A binder for this site must cover exposed hydrophobic side chains while accommodating the acidic groups and glycine-rich loops that lie among them. The target is the molybdopterin synthase sulfur carrier subunit from Cyanobacteriota, and the binder is a nanobody. However plausible they seem, the structures and binding effects described here are computed, not measured.

Target sequence: MPQDRITVTIALFAIYRDAFGVERLEREFPPQTPVKAVLEQLIAERPELAPWRELTDLGIGDGFVPPDTHLRDGDEVVLIPPVSGGSPQPQ

Starting nanobody: QVQLVESGGGVVQPGRSLRLSCAASGSISGDFAMGWYRQAPGKQRELVASIRTSDGSTNYADSVKGRFTISRDNSKNTMYLQMNSLKPEDTAVYYCYAIRIIRLPDGRYDVDHYWGQGTQVTVSS

This is the structural model for those sequences.
């Protein structure tokens, strides 16, 4: 039988790290799950994150991906919220 | 390293338009997300508009929807913010920003942030 669950690692920054209290999570999904579903699951777990849904960039590994990109077993998903508050830094 | 240079700011009357540009230079290989933030005196910096590198989709703060348009010219590594129907509350320093995902030596991922020096937009009669 084909594998009916895949496991991904989720790298959490800023508001996501603060909400979950960790820098990384593991979650399981069906095969062919789009990467946007990762963010939707975390918002379902912590509804206070909903205001950032449409402002969060999605990555797999070191690349940004369209929200409909299908996950693969072992992917590392990166959730990147907008920067809020603070001063500009010199380059 | 990546350098971001904004241009196009100025002083305009309410109802007028400005077009901001952000040119990225330096070692710009790899994937970036880009956008515009602004900061008015005494206020926190806020996101104005962003453009996703992967599919070109855009996001806007509610206060600028329908008036501002972000776009990107990939052939010139330049991002633009067209600002129409400007209001006094749009007065701020506007910053171009970019971010990329980096892989650390231990195999974990982090993000690098890059900011321009800012360009002043003043909307006043």
């Amino acid at each position: 039988m084909p594998q009916d669950r895949i496991t991904v690692t989720i790298a959490l920054f800023a508001i996501y790290r603060d909400a979950f209290g960790v820098e990384r999570l593991e979650r399981e999904f069906p095969p062919q799950t789009p990467v946007k579903a990762v963010l939707e699951q975390l918002i379902a777990e912590r509804p206070e994150l909903a205001p950032w849904r449409e402002l969060t960039d999605l990555g797999i590994g070191d690349g940004f991906v369209p929200p409909d990109t299908h996950l693969r077993d072992g992917d590392e998903v990166v959730l990147i919220p907008p920067v809020s508050g603070g001063s500009p830094q010199p380059q | 390293q990546v350098q971001l240079v904004e241009s196009g700011g100025g002083v305009v009357q309410p109802g007028r338009s400005l077009r901001l540009s952000c040119a990225a230079s330096g070692s710009i290989s790899g994937d970036f997300a880009m956008g515009w933030y602004r900061q008015a005196p005494g206020k926190q910096r806020e996101l104005v508009a962003s453009i996703r590198t992967s599919d070109g989709s855009t996001n806007y703060a509610d206060s600028v929807k329908g008036r501002f348009t972000i776009s990107r010219d990939n052939s010139k590594n330049t991002m633009y913010l067209q600002m129409n129907s400007l209001k006094p509350e749009d007065t701020a320093v506007y910053y171009c920003y970019a971010i990329r995902i980096i892989r650390l030596p231990d195999g974990r991922y982090d993000v690098d942030h890059y900011w321009g020096q800012g360009t002043q937009v003043t909307v006043s009669s």

Residues are numbered sequentially along each chain, without an antibody scheme. At the start, the binder's Ala33, Ile99 and Ile101 gather around the target's Phe64, while its framework residues Tyr37 and Trp115 meet the target's Val83. Every mutation is made in the binder and judged against the working design, meaning the best one so far.

Is Arg100 to Val, in CDR3, predicted to weaken or strengthen association with the target? It weakens it greatly. Arg100 only grazes the target's Phe64, yet with valine the binder has no reliably modelled position on the target. So slight a contact does not explain the loss. The arginine may instead help shape CDR3, and it stays.

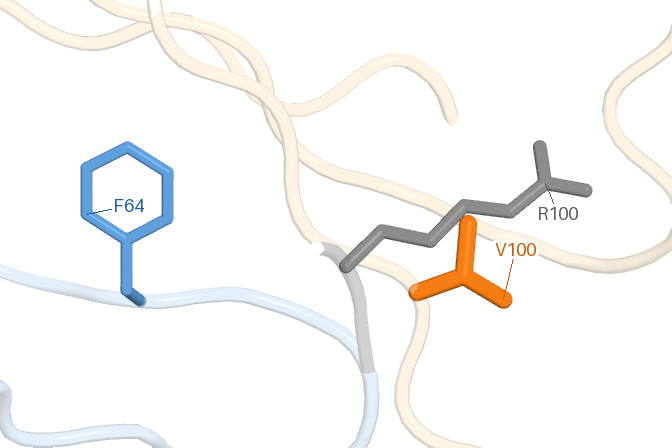
Arg100 to Val beside the target's Phe64, with the old side chain in gray, the new one in orange and the target in blue. In every panel, a dashed line is a polar contact in that particular model; the text goes by what most predictions agree on, which may be fewer bonds.

Which prediction fits Tyr109 to Leu in CDR3: better, worse or a tie? Better. Tyrosine lies against the target's Gly61, Asp62, Glu76 and Val78. Leucine keeps only Gly61 and Glu76, but the binder's Arg103 gains a salt bridge to that glutamate. The smaller side chain may leave room for the charges to pair. Leu109 enters the working design.

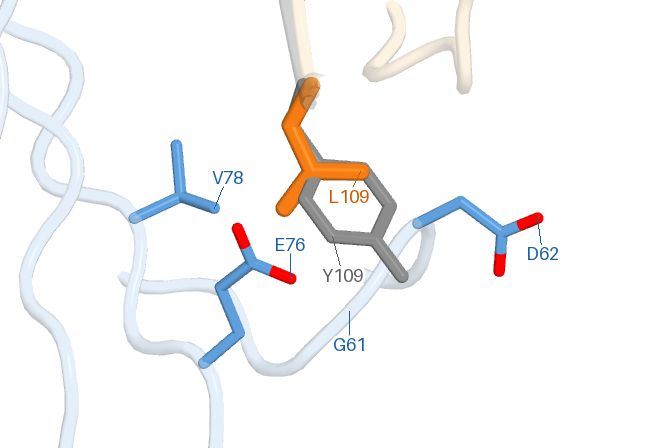
Tyr109 to Leu, with the target's Gly61, Asp62, Glu76 and Val78.

Is it true that Ala33 to Val, in CDR1, is expected to favor binding? It is true. Alanine contacts the target's Phe64, and valine reaches Asp57 as well. The binder's Arg52 gives up its salt bridge to the target's Asp57 and its hydrogen bond to the Thr56 backbone, settling against Phe64, while the binder's Ser54 eases away from that ring. Better nonpolar coverage of the phenylalanine plausibly outweighs the lost polar bonds. Val33 is carried forward.

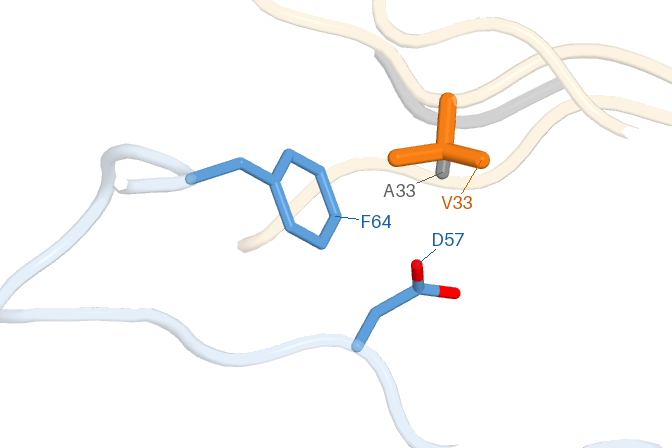
Ala33 to Val, with the target's Asp57 and Phe64.

Is the Asp31 to Gly design predicted to bind worse than the working design? No, they are comparable. This CDR1 aspartate only brushes the target's Gly63 and Phe64, and glycine still brushes Phe64, so the side chain seems to add little. The binder's Leu47 loses contact with the target's Pro82 at no evident cost. Asp31 stays.

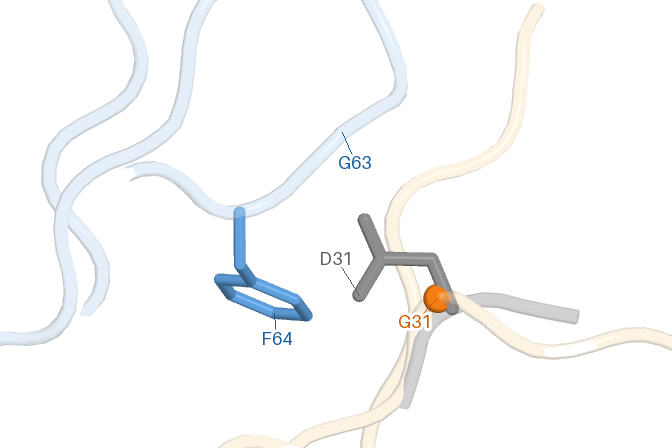
Asp31 to Gly, with the target's Gly63 and Phe64.

Does Arg108 to Lys, in CDR3, weaken or strengthen the modelled association? It does neither. Both side chains are positively charged and both form a salt bridge with the target's Glu23, so the chemistry hardly changes. The binder's Leu47 again slips off the target's Pro82. The working design keeps arginine.

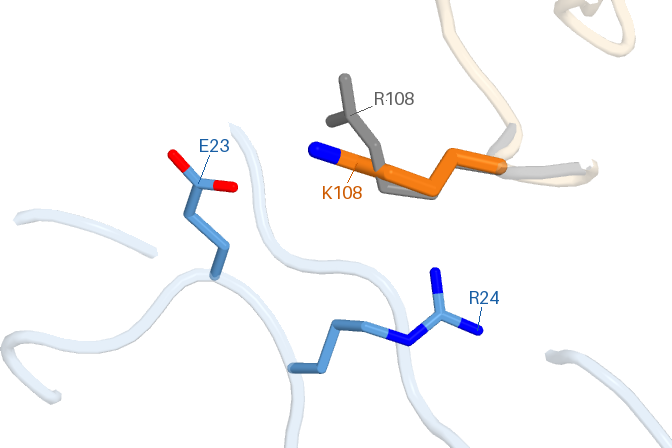
Arg108 to Lys, with the target's Glu23 and Arg24.

Does Asp110 to Ile, in CDR3, come out better, worse or tied in predicted binding? Tied. Either residue makes only glancing contact with the target's Phe13, which suggests that the added hydrophobic surface finds little to bury itself against. The binder's Leu47 loses the target's Pro82 here too, and the mutation is not kept.

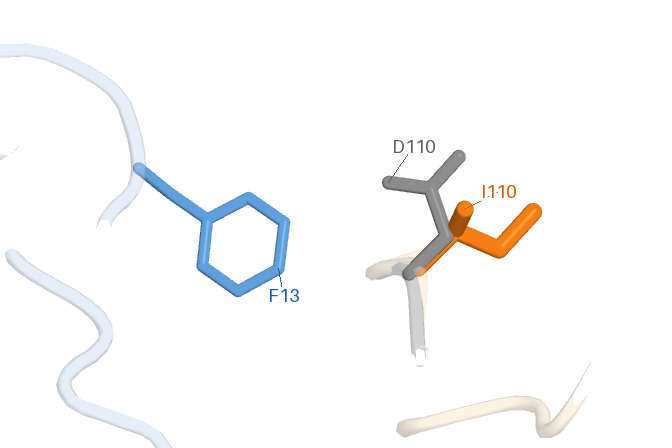
Asp110 to Ile, with the target's Phe13.

Is it true that Gly107 to Ser, in CDR3, would favor binding? It is false, as predicted binding is essentially unaffected. Glycine skims the target's Glu76, and serine makes no lasting contact with the target. The loop appears to tolerate a small side chain here without profiting from it, and Gly107 remains.

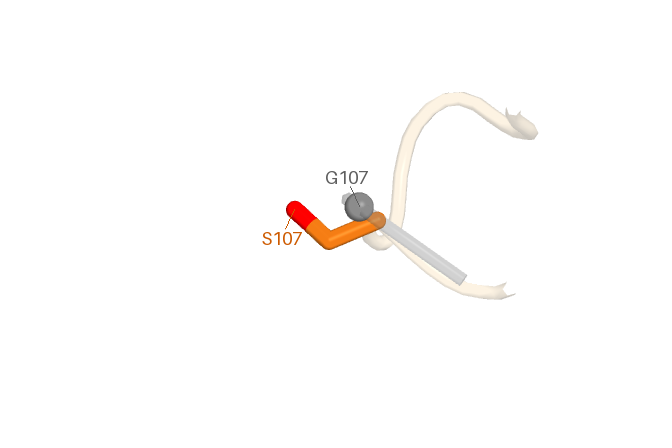
Gly107 to Ser, with no target residue near enough to be drawn.

Is a design combining Asp31 to Tyr and Phe32 to Gly in CDR1 with Asn59 to Gly in CDR2 expected to bind worse? Yes, worse. Tyr31 loses the aspartate's light touch on the target's Gly63 and Phe64, position 32 still only grazes Phe64, and Gly59 loses the asparagine's hydrogen bond to the target's Glu54 backbone. The binder's Arg52 also leaves Phe64, although its His113 gains contact with the target's Val83. Two new glycines might loosen the binder, but no single mutation can be blamed, and none is kept.

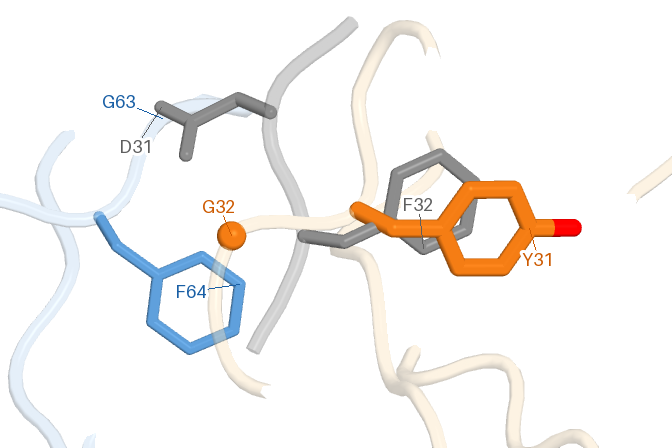
Asp31 to Tyr and Phe32 to Gly, with the target's Gly63 and Phe64.

Do Phe32 to Leu, Ser54 to Asn and Arg100 to Tyr, one in each CDR, together weaken or strengthen the predicted association? They weaken it. Where serine only skims the target's Phe64, Asn54 hydrogen bonds to its backbone. Positions 32 and 100 remain at the fringe of that residue, and the binder's Leu47 loses the target's Pro82. These contacts do not explain the decline. Phe32 or Arg100 may support the loops from within, and all three original residues stay.

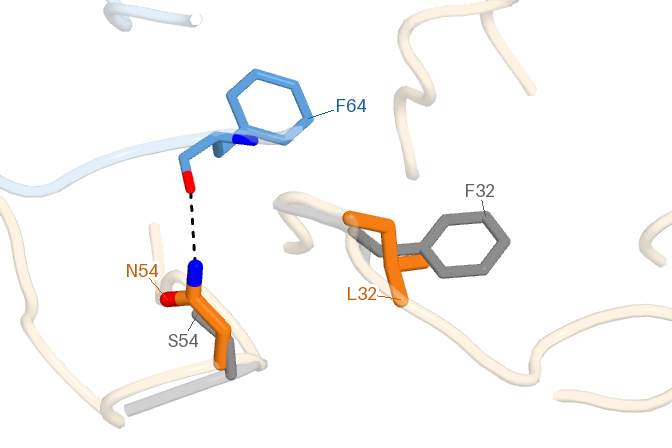
Ser54 to Asn and Phe32 to Leu, with the target's Phe64.

Is the prediction for Arg108 to Ala better, worse or a tie? A tie. Alanine loses the salt bridge to the target's Glu23 and makes no steady contact in its place. Since arginine, lysine and alanine fare alike at this CDR3 position, the ion pair probably contributes little, as is common when water competes for both charges. The working design is unchanged.

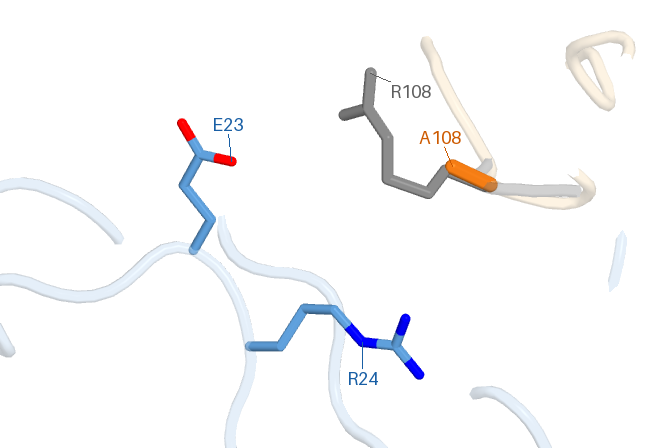
Arg108 to Ala, with the target's Glu23 and Arg24.

Is it true that Arg52 to Glu, in CDR2, would favor binding? It is false, for the mutation is predicted to disfavor binding strongly. Arginine rests on the target's Phe64, whereas glutamate finds no stable partner. The binder shifts on the target, and its Leu47 loses the target's Pro82. Reversing the charge probably both uncovers the aromatic ring and brings repulsion from acidic target residues such as Asp57. Arg52 is retained.

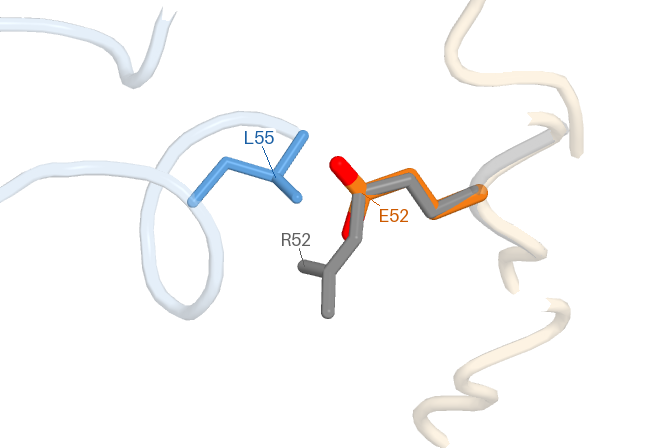
Arg52 to Glu, with the target's Leu55 and the old binder laid onto the new pose.

Is Ile101 to Val, in CDR3, expected to bind worse than the working design? Yes, worse. Isoleucine spans the target's Asp62, Phe64, Val78 and Ile80. Valine, one carbon smaller, keeps the others but no longer reaches Ile80. The binder's Leu47 also loses the target's Pro82, but that happens in tied designs too, so the gap at Ile80 is the likelier cause. Ile101 stays.

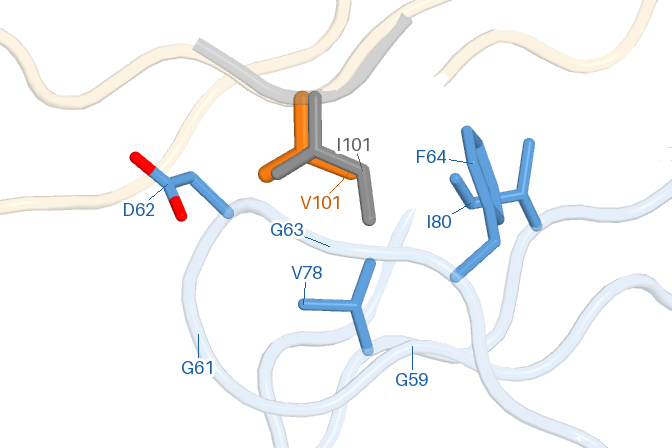
Ile101 to Val, with target residues including Asp62, Phe64, Val78 and Ile80.

Does Asp110 to Glu weaken or strengthen the computed association? It does neither. The longer side chain keeps the negative charge and, like aspartate, scarcely meets the target's Phe13. Together with the isoleucine result, this suggests that position 110 has little say in the interface. The mutation is set aside.

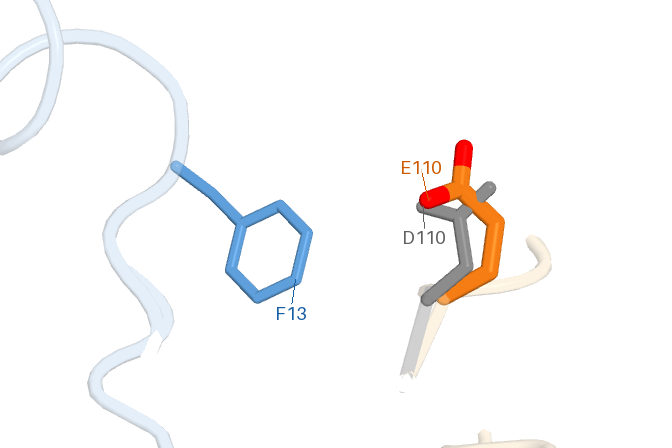
Asp110 to Glu, with the target's Phe13.

How does Val33 to Thr rate in predicted binding: better, worse or tied? Worse. Threonine keeps valine's contacts with the target's Asp57 and Phe64 and adds a hydrogen bond to Asp57, with which the binder's Arg52 regains its salt bridge. The two side chains are similar in shape, so the cost may come from stripping water off a hydroxyl beside an aromatic ring. Valine, preferred to both alanine and threonine, remains.

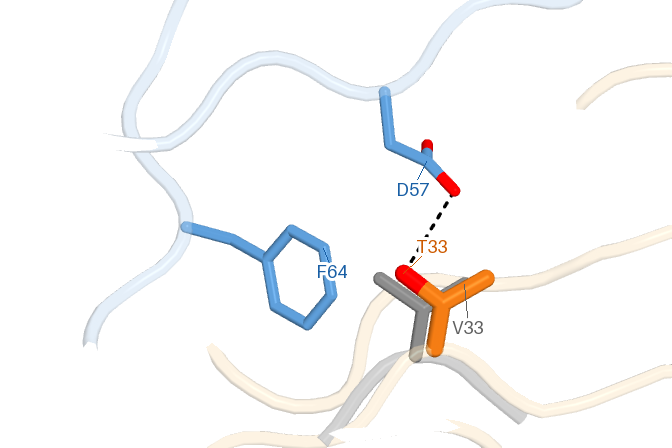
Val33 to Thr, with the target's Asp57 and Phe64.

Is it true that Asn59 to Arg in CDR2, with Leu109 to Tyr and His113 to Leu in CDR3, would favor binding? It is false, since together they are predicted to disfavor it. Arg59 keeps the hydrogen bond to the target's Glu54 backbone, adding contact with Leu55 and a salt bridge to Asp57. Tyr109 adds contact with the target's Val78 and a hydrogen bond to Glu76, and Leu113 sits against the target's Val83, which histidine only brushes.

Elsewhere, however, the binder's Leu47, Ile99 and Val111 lose their packing against the target's Pro82, Phe64 and Phe13, respectively. The local gains may come at the expense of the wider hydrophobic fit. The effects of the three mutations cannot be separated, and none is carried forward.

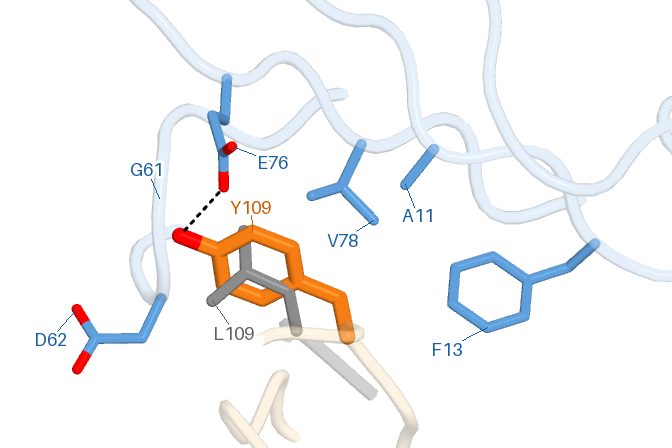
Leu109 to Tyr, with target residues including Gly61, Glu76 and Val78.

Is Leu109 to Thr predicted to bind worse than the working design? Yes, worse. Threonine trades leucine's packing against the target's Gly61 and Glu76 for a hydrogen bond to Glu76. With tyrosine also less favorable, this position seems to suit a medium-sized nonpolar side chain better than one bearing a hydroxyl. Leu109 stays.

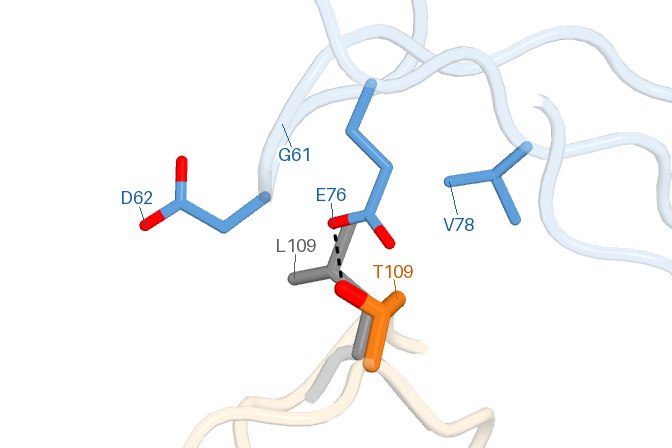
Leu109 to Thr, with the target's Gly61, Asp62, Glu76 and Val78.

Do Ile99 to Leu, Val111 to Pro and His113 to Tyr, all in CDR3, weaken or strengthen the predicted association? They strengthen it. Leu99 keeps isoleucine's contacts with the target's Phe64 and Ile80, and Pro111 keeps valine's with Phe13 and Ile80. Tyr113 turns a glancing touch on the target's Val83 into real packing. The larger ring may cover Val83 better and proline may stiffen the loop, but the credit belongs to the group. All three are kept.

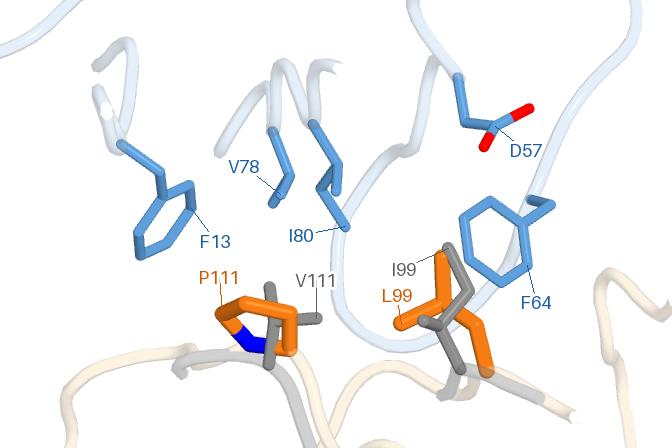
Ile99 to Leu and Val111 to Pro, with target residues including Phe13, Phe64 and Ile80.

The best design overall therefore carries Ala33 to Val, Ile99 to Leu, Tyr109 to Leu, Val111 to Pro and His113 to Tyr. It is predicted to bind far better than the starting nanobody, and its interface is modelled with confidence.

Final nanobody: QVQLVESGGGVVQPGRSLRLSCAASGSISGDFVMGWYRQAPGKQRELVASIRTSDGSTNYADSVKGRFTISRDNSKNTMYLQMNSLKPEDTAVYYCYALRIIRLPDGRLDPDYYWGQGTQVTVSS

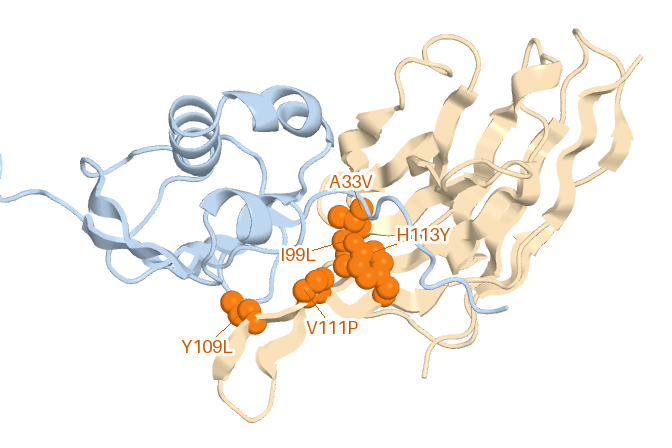
The whole final complex, with the target in pale blue, the binder in pale orange and the side chains that differ from the start as orange spheres.

Against this target, the predictions favor close nonpolar packing around its Phe64 and Ile80. The binder supplies this with valine at 33, the full reach of isoleucine at 101, and Arg52 lying against the aromatic ring. They also favor leucine at 109, with Arg103 paired to the target's Glu76, and the combination of Leu99, Pro111 and Tyr113, which extends across the target's Phe13 and Val83. In the final model, the binder's Asn59 holds the target's Glu54 backbone, and framework residues including Tyr37, Arg45 and Trp115 meet the target's tail from Val83 onward, though none of these is tested alone.

The predictions disfavor a negative charge at binder position 52, a shorter side chain at 101, threonine at 33 or 109, and the replacements tried for Arg100, despite its slight contact. The single mutations at 31, 107, 108 and 110 make little difference. An added hydrogen bond or salt bridge does not by itself signal better predicted binding, so the favored course is to avoid trading hydrophobic fit for one.